Mutating an antibody Fv against a MarR family regulator

The target is a MarR family transcriptional regulator from Streptomycetaceae.

Target sequence: MTLNQEECELLRLISLAAEPVAMSDFFHGIHPPNFPRSAAADDPDREAWVELQLGLYRASISLWKADLVRIVQPANGERPDLVEITDTGRTALA

Starting Fv, with VH and VL each numbered sequentially: VH: EVQLVQSGAEVKKPGESLKISCKGSGYGFADYYVGWVRQMPGKGLEWMGFIGLSNGNTNYAPSFQGQVTISADKSISTAYLQWSSLKASDTAMYYCARIFVLGPSLLPMSWGQGTLVTVSS VL: DIQMTQSPSSLSASVGDRVTITCRASQSISKYLAWYQQKPGKAPKLLIYAASSLESGVPSRFSGSGSGTDFTLTISSLQPEDFATYYCQQTLSTPTTFGQGTKVEIK

Here is the predicted structure of the unmutated complex.
Amino acid sequence: MTLNQEECELLRLISLAAEPVAMSDFFHGIHPPNFPRSAAADDPDREAWVELQLGLYRASISLWKADLVRIVQPANGERPDLVEITDTGRTALA
Amino acid sequence: EVQLVQSGAEVKKPGESLKISCKGSGYGFADYYVGWVRQMPGKGLEWMGFIGLSNGNTNYAPSFQGQVTISADKSISTAYLQWSSLKASDTAMYYCARIFVLGPSLLPMSWGQGTLVTVSS
Amino acid sequence: DIQMTQSPSSLSASVGDRVTITCRASQSISKYLAWYQQKPGKAPKLLIYAASSLESGVPSRFSGSGSGTDFTLTISSLQPEDFATYYCQQTLSTPTTFGQGTKVEIK
Repeated sequence: MTLNQEECELLRLISLAAEPVAMSDFFHGIHPPNFPRSAAADDPDREAWVELQLGLYRASISLWKADLVRIVQPANGERPDLVEITDTGRTALA
Repeated sequence: EVQLVQSGAEVKKPGESLKISCKGSGYGFADYYVGWVRQMPGKGLEWMGFIGLSNGNTNYAPSFQGQVTISADKSISTAYLQWSSLKASDTAMYYCARIFVLGPSLLPMSWGQGTLVTVSS
Repeated sequence: DIQMTQSPSSLSASVGDRVTITCRASQSISKYLAWYQQKPGKAPKLLIYAASSLESGVPSRFSGSGSGTDFTLTISSLQPEDFATYYCQQTLSTPTTFGQGTKVEIK
């Protein structure tokens, strides 16, 4: 399986974490918002940013489907799943 | 490959109890979420709720809260759907599915073959 | 709860036809939408997620589009194995909800 840029960056960040992490915690860091908080929902920069967030959502699904990450602490209603990289995931980054 | 194998078809009378099962197997998961979907005869798909296999935490759709019980036995990778007292209106096909969960987003990915439950006098 | 409405409820088509099915959400769901195919007596099969992402193993004649409240599933050239019922699903929020289905029948 060949990883795209977003899948690779997300998996790399997960691999560097000292403890299990939520994948969604990296989304803003990978693609920070570049528009004022008062921007309308249809603002072009806001819409472009939403598309980037959806790209990371798709990347999260891809990593999970391919067993490149595994859930080590399931969500509890207050926090999302916490994941860690698998051996297959480490191989995919090399 | 992930496989979900459901228990066999059931023919029951109103007032009887029932527990159906969904056993997962396959590569790559130490844990996962199992959701349940009802399909009444000739009707569409209805989300019932889900359970996390490792922690037993459940989430029910509002219309199914208190109507069924979702449970699991993580030692055998099995989720259950059960009724304490069946009604004729419970006649339906019941699917389990492995779901991807990210925050509030729920995406059924792999589905079991279904369990037909028929409740009649 | 977000309601999903599909159109049409059923359609008849011939092999080779271009088929379009629409799905409308009662409020914006961004692109958090999935499409499923269900054949009689079988479990649903995921075709598309995130409005336009094709699930692996799904033929490229299937495509999805849309954002906000209006979404479309397109089959560019209908094949005999595509006669089935199709469902959309919003995946934005709980409870997740499905459209009522669109049955595609052979003409």

Every structure here is modelled, and each reported effect rests on a computed assessment of the interface rather than a measurement.

1. What would you expect from VH Y33S/F100L? Expect much stronger binding, the prediction says. In CDR-H1, Y33 hydrogen-bonds to target D81 and the backbone of A75, whereas serine only grazes that loop. In CDR-H3, leucine keeps the phenylalanine's contacts with target I61 and W64 but gives up S60. Nearby, VH F50 now meets target A75, and VH V101 touches target P80 and forms a backbone hydrogen bond with D81. Smaller side chains may let the target loop settle closer, though neither mutation can be credited alone. This design becomes the running best.

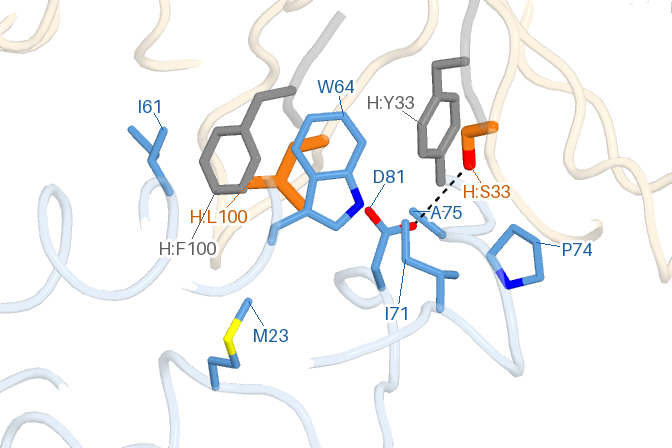
VH Y33S/F100L near target I61, W64, A75 and D81, with old side chains gray, new ones orange and target residues blue. Only one of the repeated predictions is pictured each time, with dashes for its possible hydrogen bonds; the text follows the consensus of the predictions, so the two can differ.

2. Does binding rise after VH P104S? Yes, it is predicted to rise. Neither proline nor serine at this CDR-H3 position makes lasting contact with the target. Elsewhere, VL Y49 loses target R58, and VL K31 lies close to that similarly charged arginine, so the contacts do not explain the gain. Removing proline's backbone constraint may help the loop adopt a suitable shape. The mutation is carried forward.

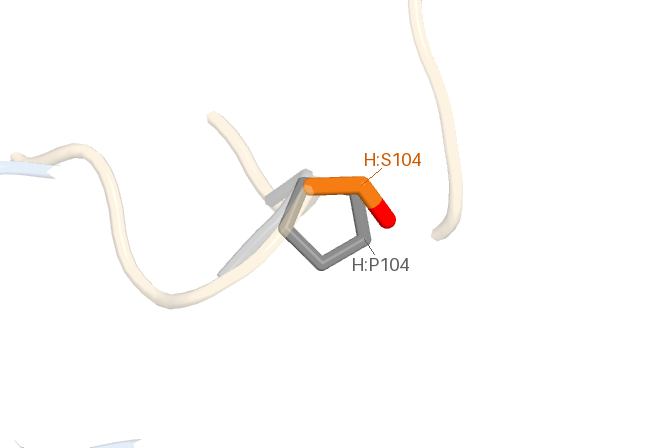
VH P104S, with no target residue close enough to be drawn.

3. Say we engineer VH D31S into the binder: gain, loss or no real change? No real change is predicted. The CDR-H1 aspartate only brushes target I71, V72 and P74, and serine makes no persistent contact. VH L102 also loses target I61. The aspartate seems to contribute little, and the running best stands.

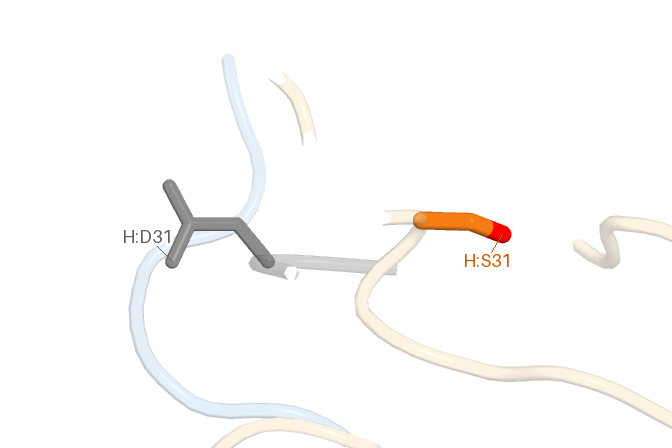
VH D31S, with the old binder laid onto the new pose and no target residue near enough to show.

4. Would you estimate that VL Y32N improves, impairs or maintains binding? It is predicted to impair it severely. This CDR-L1 tyrosine rests against L54 and Y57 on a target helix, and the short, polar asparagine holds neither. VL Y49 picks up target Y57 and R58, but CDR-H2 loses contacts with target P74, N76 and G77. Giving up this largely nonpolar contact may disturb the seating of the whole Fv, so tyrosine stays.

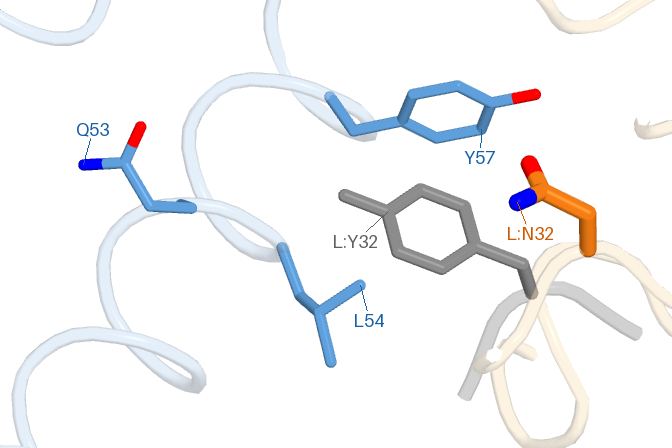
VL Y32N beside target Q53, L54 and Y57.

5. Does VL Y32I weaken or strengthen the association? It weakens it in the model. Isoleucine still reaches target L54 and Y57, while VH L102 loses target I61 and VL S52 gains a hydrogen bond to target R58. Hydrophobic contact alone is apparently not enough, perhaps because a branched side chain fits less well than a flat ring. The mutation is dropped.

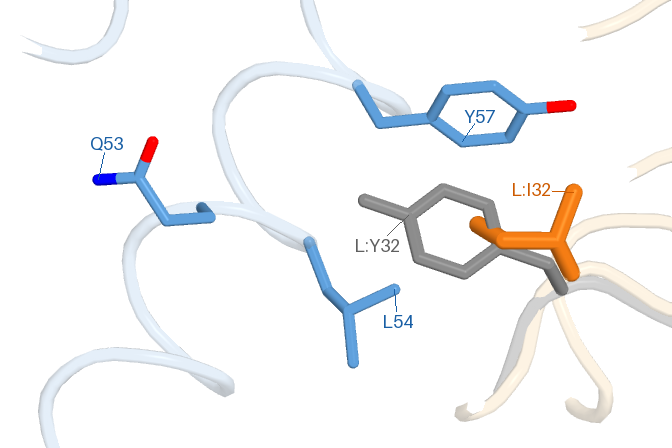
VL Y32I next to target Q53, L54 and Y57.

6. Does VH S33W improve binding, or is it a liability? It is a large predicted liability. Serine barely reaches the target loop, whereas tryptophan presses against A75 and G77. Its neighbours pay: VH F50 loses target A75, VH N59 loses target G77, and VH N55 loses its hydrogen bond to the target P74 backbone. The bulky ring probably holds the loop away from CDR-H2. Serine is retained.

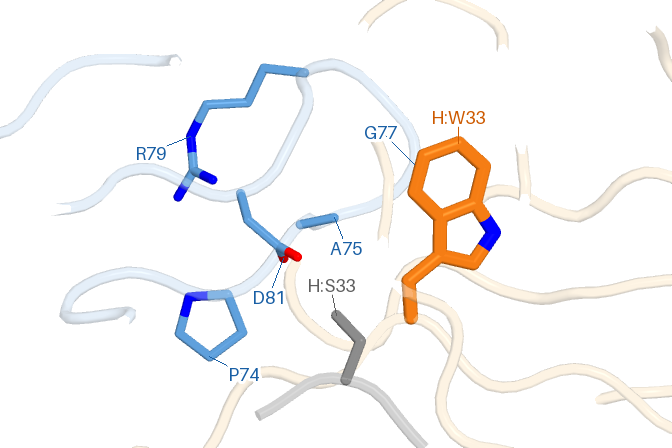
VH S33W among target P74, A75, G77 and D81.

7. What should we expect from VH R98K/L107Y? Expect weaker binding, according to the model. Both positions lie in CDR-H3. Lysine keeps the arginine's contact with target W64. Where leucine only skims target I61, tyrosine lies against I61, W64 and K65 and hydrogen-bonds to K65. However, VH S105 loses its hydrogen bond and packing with target Y57. That loss may outweigh the additions, but the two mutations cannot be separated. Neither is kept.

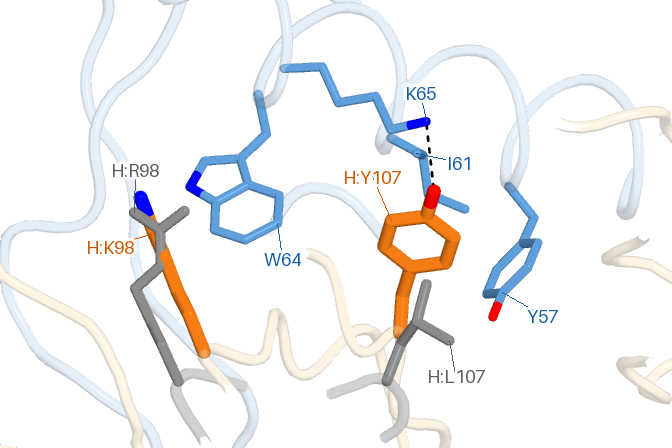
VH R98K/L107Y with target Y57, I61, W64 and K65.

8. Does binding rise after VL Y32W? No, it is predicted to fall. Tryptophan contacts target L54 and Y57 as tyrosine does, and VL Y49 regains target R58, but VH N55 loses its hydrogen bond to the target P74 backbone. An aromatic ring is not sufficient, and this larger one may shift the Fv. The running best is unchanged.

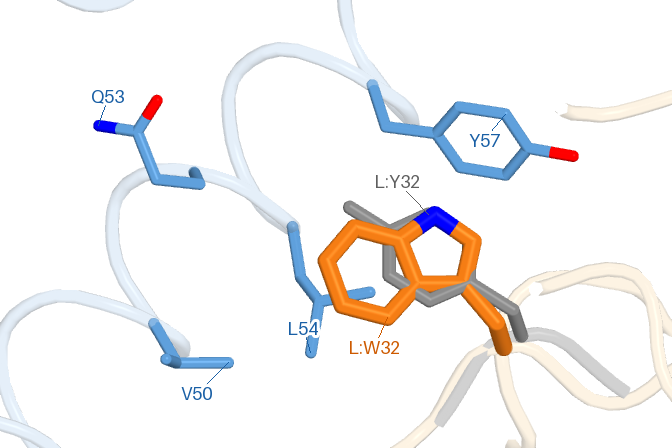
VL Y32W against target V50, Q53, L54 and Y57.

9. Suppose we combine VH Y32K with VL Y32L: gain, loss or no real change? The prediction is a large loss. In CDR-H1, tyrosine lightly touches target I71 and P74, and lysine grazes only I71. In CDR-L1, leucine keeps target Y57 but lets go of L54. VH L102 also loses target I61. The result fits the other VL 32 substitutions, although the lysine may share the blame. Both tyrosines stay.

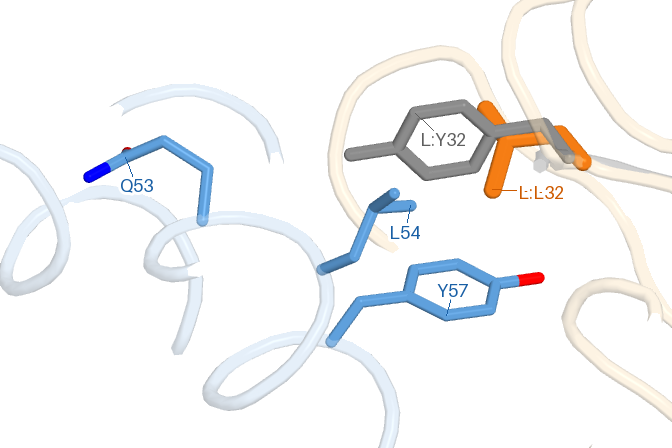
VL Y32L near target Q53, L54 and Y57.

10. Is VL Y32F/S93D likely to improve, impair or maintain binding? It likely impairs it, going by the model. Phenylalanine preserves the contacts with target L54 and Y57, and neither residue at position 93 in CDR-L3 engages the target. VH G103 loses a backbone hydrogen bond to target S24. The missing hydroxyl or the added negative charge could be responsible, and the contacts do not settle which. The pair is set aside.

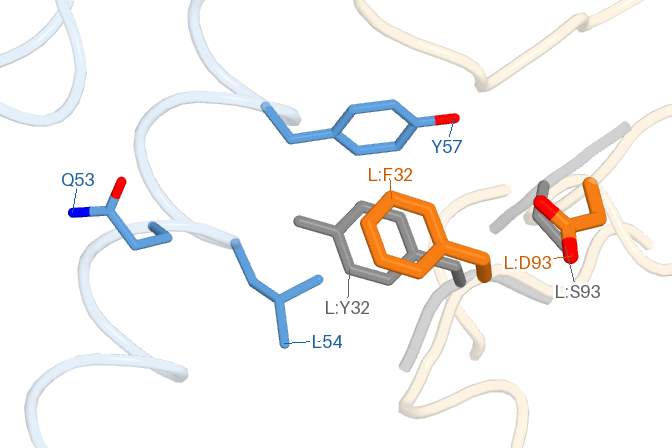
VL Y32F/S93D with target Q53, L54 and Y57.

11. Does VH D31N/N59K weaken or strengthen the association? It strengthens it, as modelled. Asparagine 31 settles against target I71 and V72, which aspartate only brushes. In CDR-H2, lysine 59 has a fainter contact with target G77 than the asparagine it replaces. VH N55 gains contact with target N76 and a hydrogen bond to the A75 backbone, while VH F50 loses target A75 and VH L100 loses target I61. A neutral amide may suit the nonpolar target strand better than a charge, but removing the charge with serine brought no gain, and N59K may contribute. Both mutations join the running best.

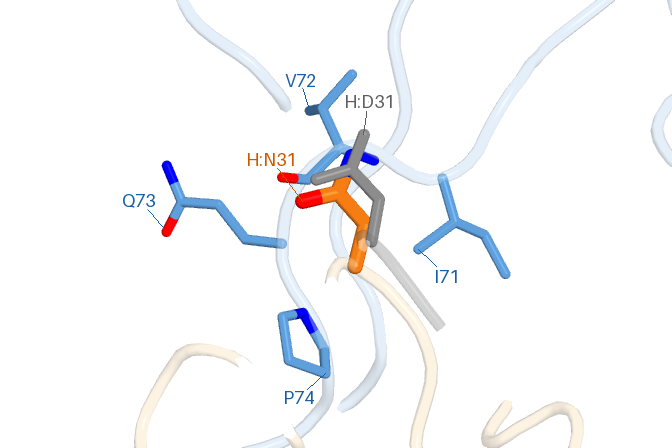
VH D31N alongside target I71, V72, Q73 and P74.

12. Is VH S33L an improvement or a liability? It is a liability in the prediction. Leucine makes firmer contact with target A75 than serine does, but VH N55 loses its hydrogen bonds to the target P74 and A75 backbone, and VH V101 no longer rests against target D81. As with tryptophan, extra bulk seems to cost the neighbours their grip. Serine stays.

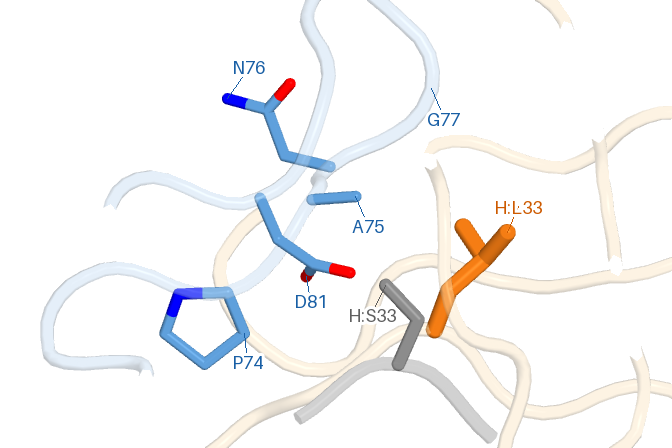
VH S33L facing target P74, A75, N76, G77 and D81.

13. What would you expect from VH S105N? Expect weaker binding, as computed. The CDR-H3 serine both touches and hydrogen-bonds to target Y57, while asparagine keeps only the touch. With no other contact changing, the likely cause is that the longer amide cannot reproduce the hydroxyl's bonding geometry. The mutation is not kept.

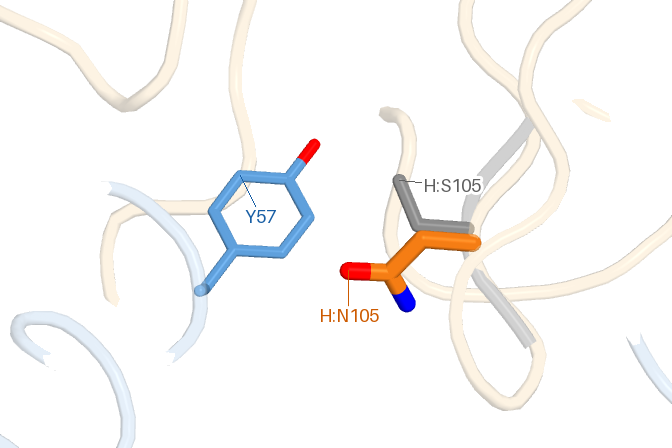
VH S105N beside target Y57.

14. Does binding rise after VH S33H/G52F? No, it is predicted to fall sharply. Serine 33 and the CDR-H2 glycine barely reach the target loop. Both replacements lean on target P74, and histidine hydrogen-bonds to target D81. Yet VH N55 again loses its hydrogen bonds to the target backbone, and VH N31 loses target V72. Crowding is a plausible cause, though it cannot be assigned to either ring alone. Both are discarded.

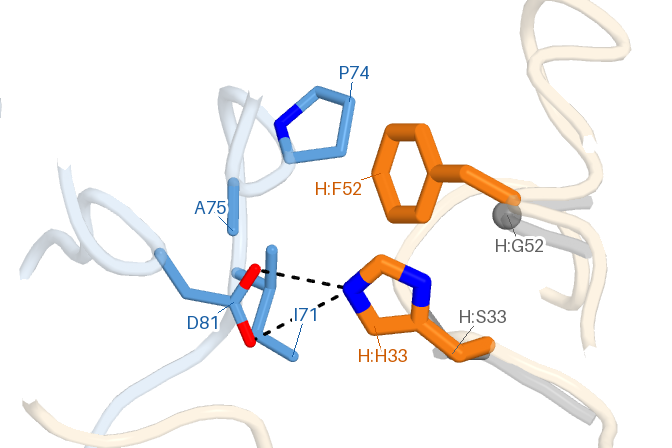
VH S33H/G52F near target I71, P74, A75 and D81, with the old binder laid onto the new pose.

15. Say we introduce VL K31R: gain, loss or no real change? The model shows no real change. Like lysine, arginine at this CDR-L1 position forms a salt bridge with target E51, touches L54 and sits near the positive R58. VL A50 and S52 lose hydrogen bonds to target R58, while VH F50 regains target A75. Either long, positive side chain appears to serve, and lysine remains.

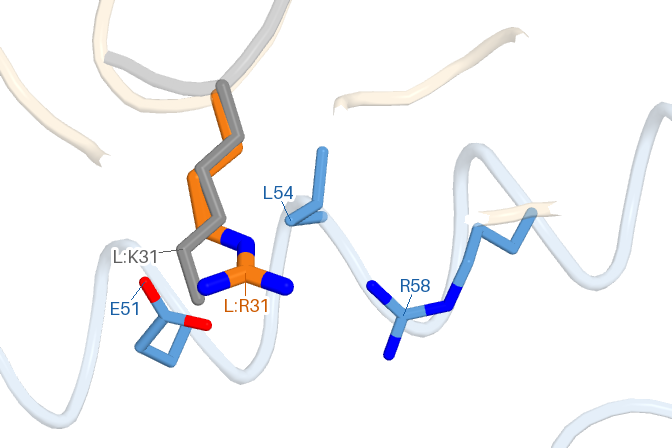
VL K31R with target E51, L54 and R58.

The overall best is design 11, which carries VH D31N/Y33S/N59K/F100L/P104S and the original VL. Its modelled interface is confident, and it is predicted to bind far better than the start.

Final sequence: VH: EVQLVQSGAEVKKPGESLKISCKGSGYGFANYSVGWVRQMPGKGLEWMGFIGLSNGNTKYAPSFQGQVTISADKSISTAYLQWSSLKASDTAMYYCARILVLGSSLLPMSWGQGTLVTVSS VL: DIQMTQSPSSLSASVGDRVTITCRASQSISKYLAWYQQKPGKAPKLLIYAASSLESGVPSRFSGSGSGTDFTLTISSLQPEDFATYYCQQTLSTPTTFGQGTKVEIK

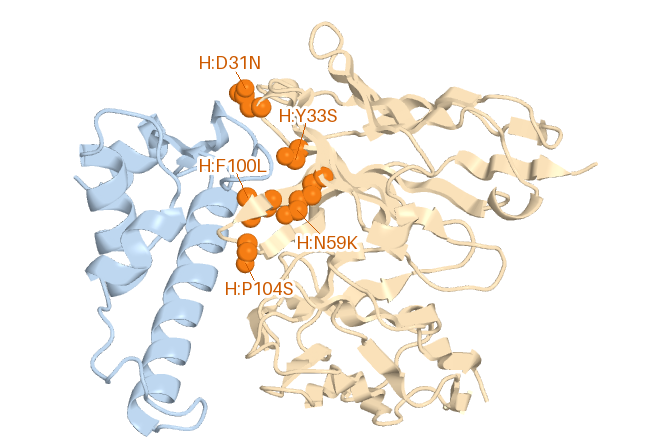
The whole final complex, with the target pale blue, the binder pale orange and the side chains that differ from the start as orange spheres.

On the target's helical face, the predictions favor tyrosine at VL 32 against target L54 and Y57, serine at VH 105 to hydrogen-bond with target Y57, and lysine or arginine at VL 31 opposite target E51. VH R98, L100, L102 and M109 together cover the hydrophobic patch around target I61 and W64. CDR-L2 adds hydrogen bonds to target R58 and a salt bridge from VL E55 to target K65, though no mutation probes these.

At the target loop spanning P74 to D81, the predictions favor a small residue at VH 33, apparently leaving room for VH N55 and V101 to hydrogen-bond with the target backbone. They also favor serine over proline at VH 104, and the pairing of VH N31, beside target I71 and V72, with VH K59. They argue against replacing VL Y32, swapping VH S105 for asparagine, or adding bulk at VH 33, where new contacts come at the expense of neighbouring hydrogen bonds.